# Fitting an antibody to an arginine-rich face of a DUF6504 protein

One arginine stood out on the target, a DUF6504 family protein from Rhodobacterales. It projected from a strand toward the heavy chain of an antibody Fv, which met it with both backbone and acidic side chains. All structures and effects of substitutions described here were computed, not measured.

Target sequence: MPRPLLLWRPEPVTAPDTPRPPRTFRWRGRDWQASAQTGPERIAPEWWLDDPDWRSGPRDYWRVDTDRGERLWLFYAHGGATSSGWFCQGSFA

Starting Fv: VH: EVQLQQSGPELVQPGASVKISCKTSGYSFTDYDMHWVKQSHGKSLEWIGGIDPEDGYISYKQSFKDKATLTVDKSSSTAYMELNSLTSEDSAVYYCATLLFAYWGQGTLVTVSA VL: DILLTQSPAILSVSPGERVSFSCRASQSVGGALHWFQQRINGSPRLLIEYANNLASGIPSRFSGSGSGTDFTLTINSVESEDIADYYCQQTDLYPYTFGSGTKLEIK

Numbering runs sequentially along each chain, not by an antibody scheme. That arginine was target Arg30, and the site also included target Arg23, Arg26 and Arg68. The starting Fv was the first running best.

## 1. Light-chain Asp92→Ala

In CDR-L3, Asp92 formed a salt bridge with target Arg23 and a backbone hydrogen bond to target Thr24. When Asp92→Ala was introduced, predicted binding was greatly weakened. The mutant could not be placed reliably on the target and was dropped. Losing the charge that paired with the arginine was the likely cause.

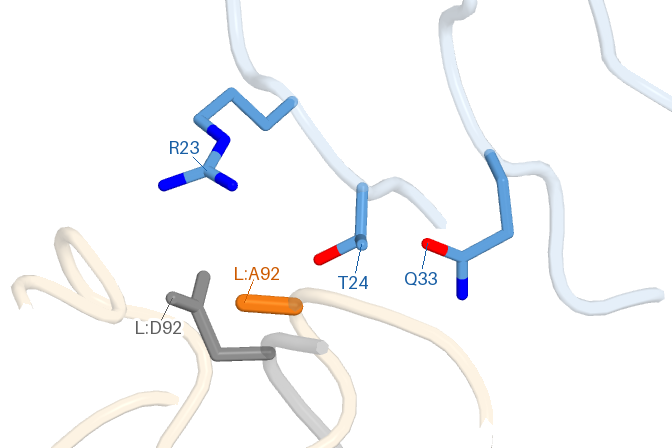
Light-chain Asp92→Ala, with the old side chain in gray, the new one in orange, and target Arg23, Thr24 and Gln33 in blue. Only one of the repeated predictions is pictured each time, with dashes for its possible hydrogen bonds; a bond that most other predictions lack is treated as absent in the text.

## 2. Heavy-chain Ser59→Ala + light-chain Tyr96→Asn

Ser59 in CDR-H2 grazed target Asp67, while Tyr96 in CDR-L3 lay against target Asp31 and hydrogen-bonded to it. In this mutant, predicted recognition was poorer than in the running best. Neither new residue held a steady contact, and light-chain Asp92 lost its backbone bond to target Thr24 while settling against target Arg23. I suspected the missing aromatic ring, although the substitutions were not separated. Both were discarded.

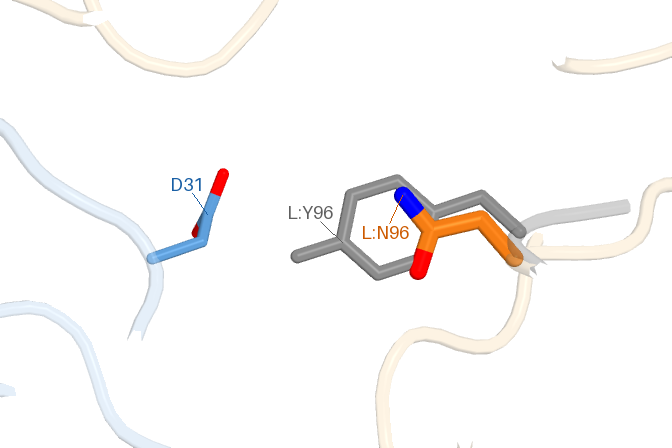
Light-chain Tyr96→Asn beside target Asp31.

## 3. Heavy-chain Thr30→Gln

Thr30 in CDR-H1 hydrogen-bonded to target Arg30 through its backbone. Thr30→Gln was expected to leave binding about as it was. Glutamine made the same bond, which presumably needed no particular side chain, and was not kept.

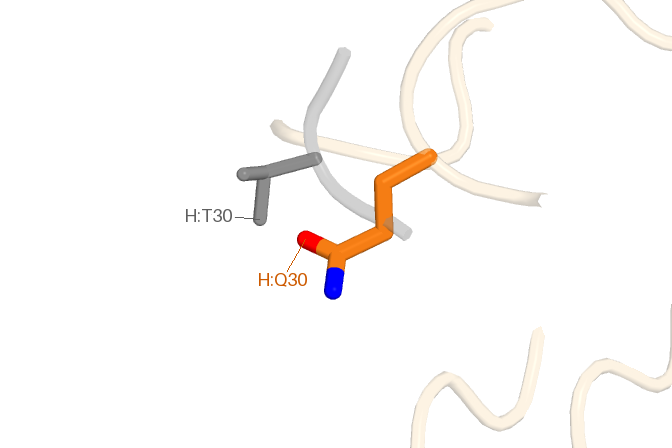
Heavy-chain Thr30→Gln, with no target residue close enough to draw.

## 4. Light-chain Tyr50→Leu

Tyr50 in CDR-L2 rested on target Thr14 and Arg26. Compared with the running best, the leucine mutant showed a gain in predicted affinity. Leucine lay against target Ala15 and Pro16 instead, and a compact aliphatic group probably suited that nonpolar stretch of loop better than a phenol did. This became the running best.

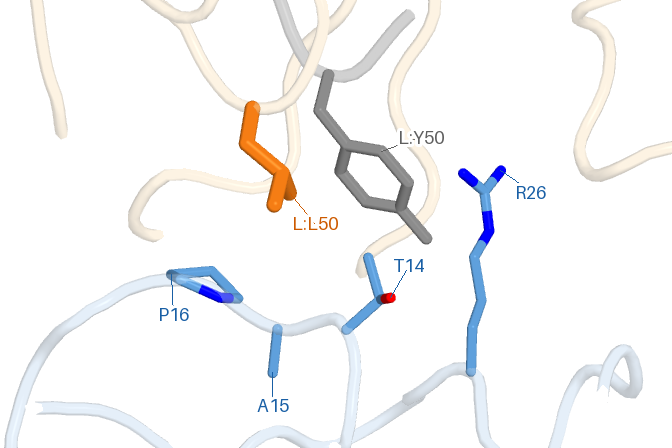
Light-chain Tyr50→Leu among target Thr14, Ala15, Pro16 and Arg26.

## 5. Heavy-chain Tyr32→Trp + light-chain Gly30→Asp

Tyr32 in CDR-H1 covered target Gly29, whereas Gly30 in CDR-L1 had no steady partner. When both substitutions were introduced, modelled binding improved, and both were carried forward. Tryptophan still covered target Gly29, the aspartate met target Pro16 and formed a salt bridge with target Arg20, and light-chain Thr91 came against target Arg26. Giving CDR-L1 a side chain that reached the target loop plausibly helped, but this mutant could not apportion the credit.

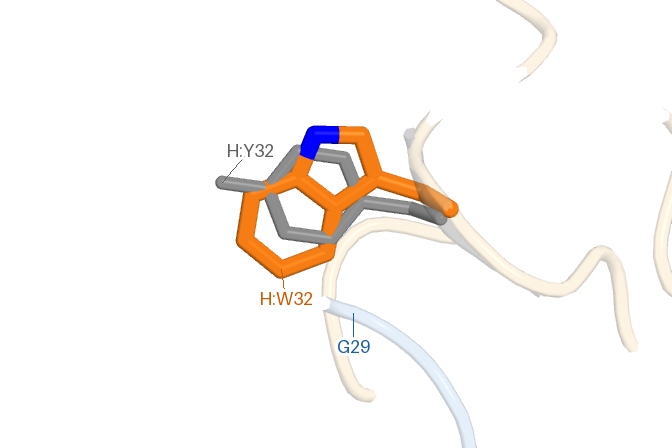
Heavy-chain Tyr32→Trp next to target Gly29.

## 6. Heavy-chain Asp31→Gln

This CDR-H1 aspartate used its backbone to bond with target Arg30. In the glutamine mutant, computed recognition roughly equalled that of the running best. The bond survived, suggesting that the charge mattered little despite the nearby arginine. Aspartate stayed.

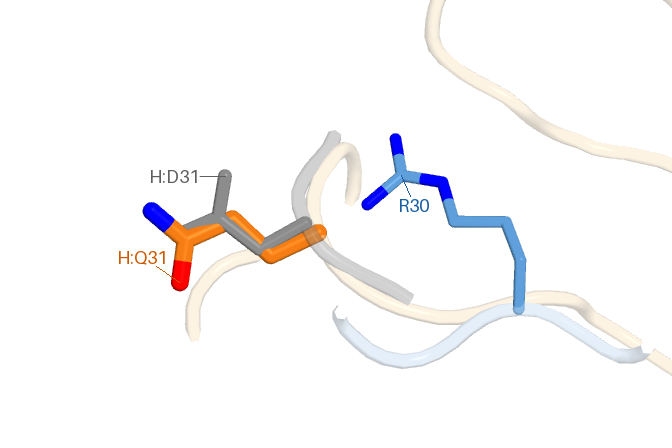
Heavy-chain Asp31→Gln near target Arg30.

## 7. Heavy-chain Leu100→Gly

Leu100 in CDR-H3 pressed against target Arg26. Leu100→Gly was expected to improve binding, and it joined the running best. Glycine only brushed that arginine, which now contacted heavy-chain Trp32 and no longer light-chain Thr91. Removing the leucine may have freed room for the arginine to lie against the indole, a good partner for a cation.

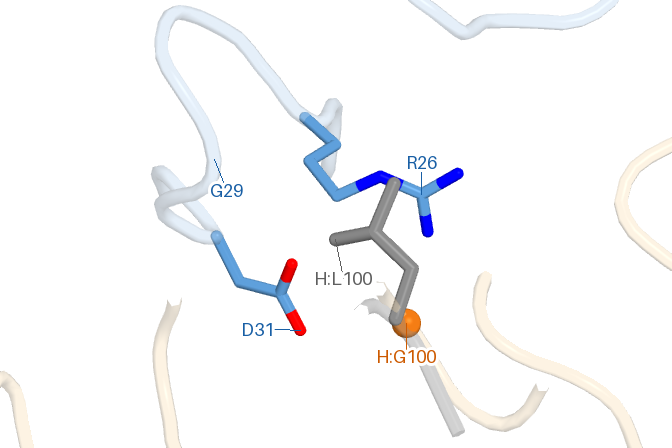
Heavy-chain Leu100→Gly with target Arg26, Gly29 and Asp31.

## 8. Heavy-chain Tyr57→Phe + light-chain Tyr96→Phe

Tyr57 in CDR-H2 hydrogen-bonded to the backbone of target Asp67 and leaned on target Arg68. Light-chain Tyr96 touched target Thr24 and Asp31, bonding to the latter. Against the running best, this mutant showed essentially no change in predicted affinity. Both hydroxyl bonds vanished, but the rings stayed packed, and light-chain Tyr94 gained a bond to the backbone of target Asp31. The rings seemed to matter more than their hydroxyls, although the new bond may have compensated. The tyrosines were retained.

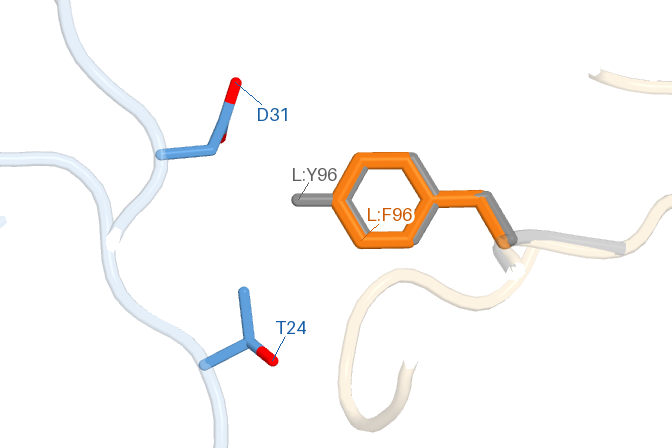
Light-chain Tyr96→Phe beside target Thr24 and Asp31.

## 9. Light-chain Ala32→Ser + light-chain Tyr94→Leu

Ala32 in CDR-L1 sat against target Pro16, and Tyr94 in CDR-L3 against target Gln33. When the pair was introduced, predicted binding was essentially unchanged. Serine only skimmed the proline, while leucine kept the glutamine contact. Extra light-chain packing on target Thr14, Arg20 and Arg23 may have offset any loss. Neither substitution was adopted.

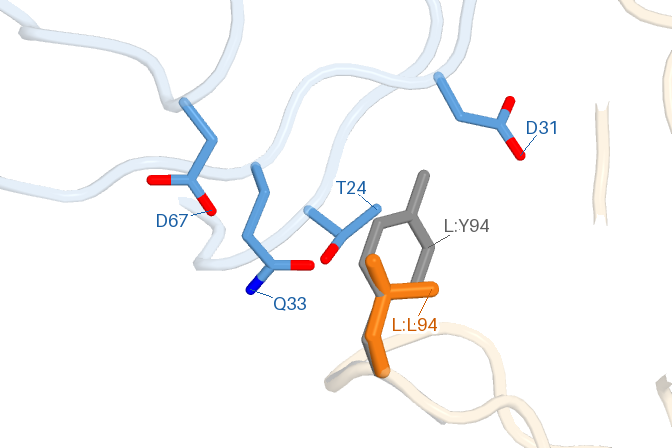
Light-chain Tyr94→Leu with target Thr24, Asp31, Gln33 and Asp67.

## 10. Heavy-chain Asp31→Glu + light-chain Asp30→Asn

Heavy-chain Asp31 offered its backbone to target Arg30, while light-chain Asp30 touched target Pro16 and paired with target Arg20. In this mutant, modelled recognition about matched that of the running best, which stood. Glutamate preserved the backbone bond. Asparagine gave up the salt bridge but lay against target Pro16 and Arg20 and hydrogen-bonded to target Thr18, so a neutral polar group apparently served too.

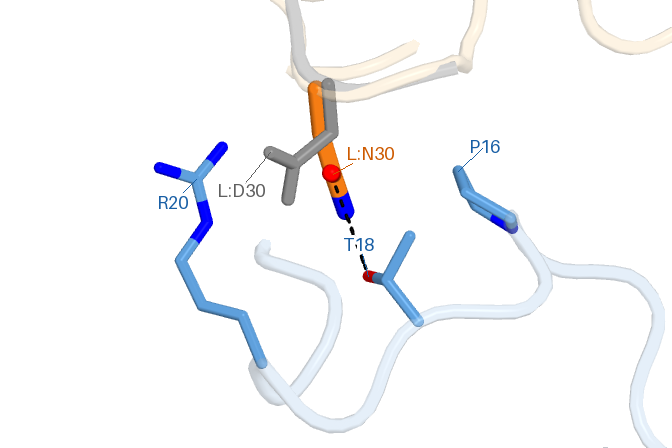
Light-chain Asp30→Asn near target Pro16, Thr18 and Arg20.

## 11. Heavy-chain Trp32→Tyr

Trp32 contacted target Arg26 and Gly29. Restoring tyrosine was expected to leave binding much as it was. Only the glycine contact remained, so the indole's contact with the arginine looked dispensable and was unlikely to explain the benefit of heavy-chain Gly100 alone. The result also pointed toward light-chain Asp30 as the useful half of mutant 5, though the background had since changed. Tryptophan stayed.

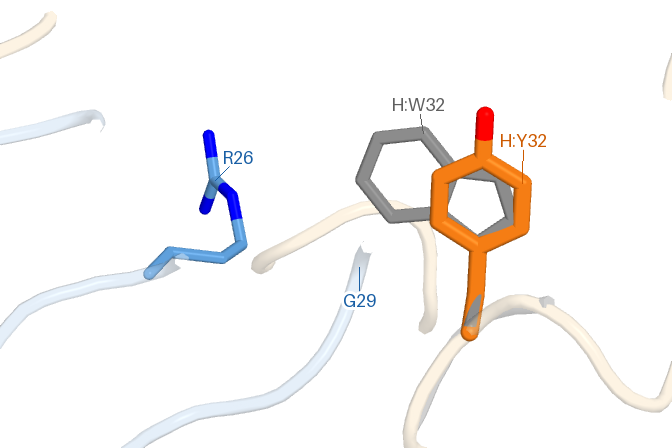
Heavy-chain Trp32→Tyr with target Arg26 and Gly29.

## 12. Heavy-chain Asp33→Arg

Asp33 in CDR-H1 formed a salt bridge with target Arg68, lay against target Arg30, and bonded to the backbones of target Gly29 and Asp31. It also sat near the like charge of that target aspartate. Relative to the running best, the arginine mutant showed a large loss of predicted affinity. No reliable arrangement emerged, and it was rejected. A long cation between two target arginines probably brought both repulsion and crowding.

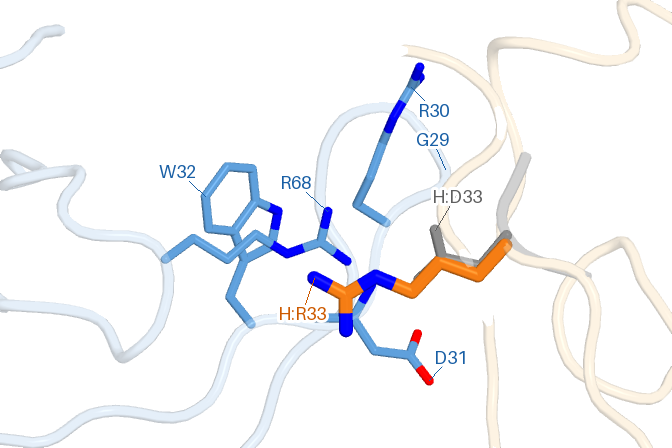
Heavy-chain Asp33→Arg laid onto the earlier design's pose, with target Gly29, Arg30, Asp31, Trp32 and Arg68.

## 13. Heavy-chain Asp52→Glu + light-chain Glu49→Asp

Asp52 in CDR-H2 made salt bridges with target Arg30 and Arg68, and framework Glu49 made one with target Arg26. When these substitutions were introduced, computed binding weakened. The shortened light-chain acid lost its contact. The lengthened heavy-chain acid kept its bridges, but heavy-chain Asp31 and Tyr57 lost their hydrogen bonds, and target Arg68 traded heavy-chain Asp33 for heavy-chain Asp55. With charge conserved, reach was the likely problem at one or both positions. The pair was dropped.

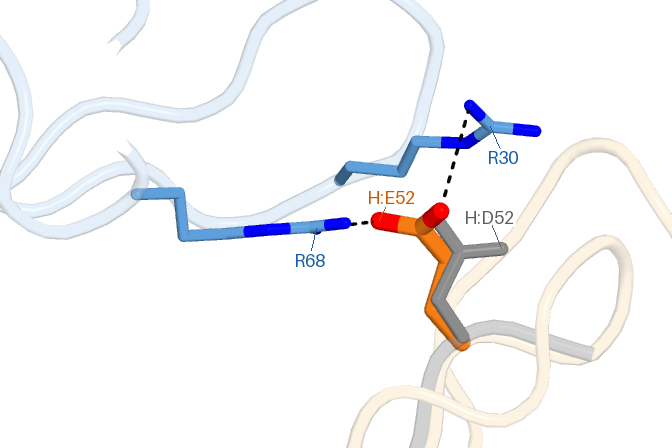
Heavy-chain Asp52→Glu beside target Arg30 and Arg68.

## 14. Heavy-chain Thr30→Ile

Thr30 still made its backbone bond to target Arg30. In the isoleucine mutant, predicted recognition was about level with the running best. The bond persisted, and heavy-chain Glu54 gained a salt bridge to the same arginine without evident benefit. Threonine was retained.

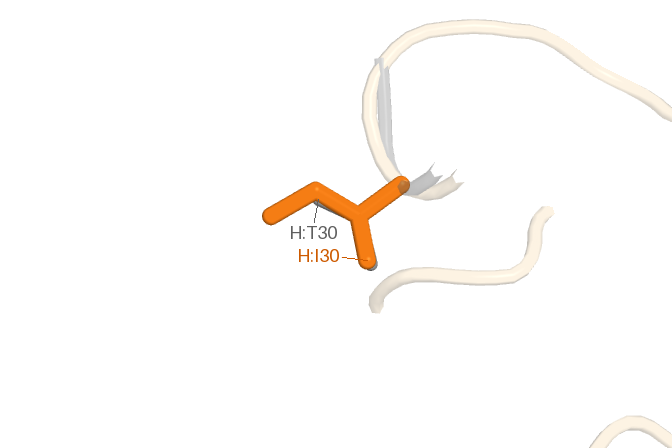
Heavy-chain Thr30→Ile, with no target residue near enough to show.

## 15. Heavy-chain Thr30→Leu

Leucine removed the beta branch from the same position, whose backbone held target Arg30. Thr30→Leu was expected to leave binding essentially as it was. The bond remained, again suggesting a backbone role, and light-chain Asp30 and Asp92 gained packing against target Arg20 and Arg23, respectively. The running best stood.

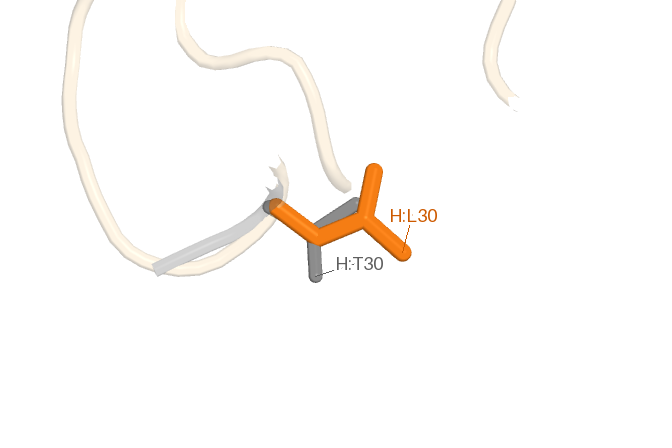
Heavy-chain Thr30→Leu, with no target residue within drawing range.

## 16. Light-chain Leu93→Met

Leu93 in CDR-L3 lay along target Arg23. Compared with the running best, the methionine mutant showed no appreciable change in modelled affinity. Methionine only grazed target Arg23 and Thr24, and light-chain Gln27 lost its hydrogen bond to that arginine, so these contacts were probably minor. Leucine stayed.

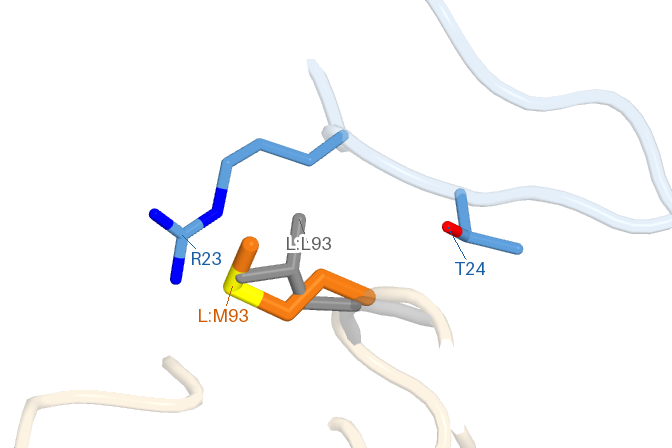
Light-chain Leu93→Met near target Arg23 and Thr24.

## What the predictions favored

The best design was mutant 7, carrying heavy-chain Tyr32→Trp + Leu100→Gly and light-chain Gly30→Asp + Tyr50→Leu. It was predicted to bind far better than the start, with a confidently modelled interface.

Final Fv: VH: EVQLQQSGPELVQPGASVKISCKTSGYSFTDWDMHWVKQSHGKSLEWIGGIDPEDGYISYKQSFKDKATLTVDKSSSTAYMELNSLTSEDSAVYYCATLGFAYWGQGTLVTVSA VL: DILLTQSPAILSVSPGERVSFSCRASQSVDGALHWFQQRINGSPRLLIELANNLASGIPSRFSGSGSGTDFTLTINSVESEDIADYYCQQTDLYPYTFGSGTKLEIK

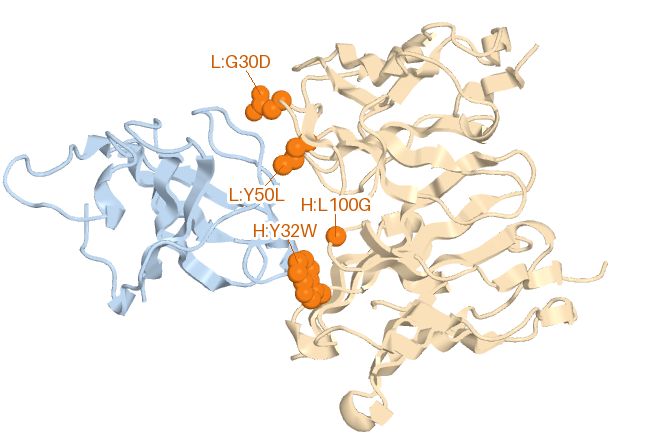
The final complex, with the target in pale blue, the binder in pale orange, and side chains that differ from the start as orange spheres.

Above all, the predictions favored well-placed acids opposite the target's arginines. The clearest cases were light-chain Asp92 at target Arg23 and heavy-chain Asp33 at target Arg68. Heavy-chain Asp52 and light-chain Glu49, tested only together, were preferred at their original lengths.

Around these, the predictions favored leucine at light-chain 50 against target Ala15 and Pro16, glycine at heavy-chain 100 beside target Arg26, and probably a small polar side chain at light-chain 30. Either aromatic residue tried served at heavy-chain 32, heavy-chain 57 and light-chain 96. Heavy-chain 30 and 31 held target Arg30 through their backbones and tolerated every replacement tested. The changes to avoid were stripping the acid from light-chain 92, putting a cation at heavy-chain 33, resizing the heavy-chain 52 and light-chain 49 acids together, and probably removing the ring at light-chain 96.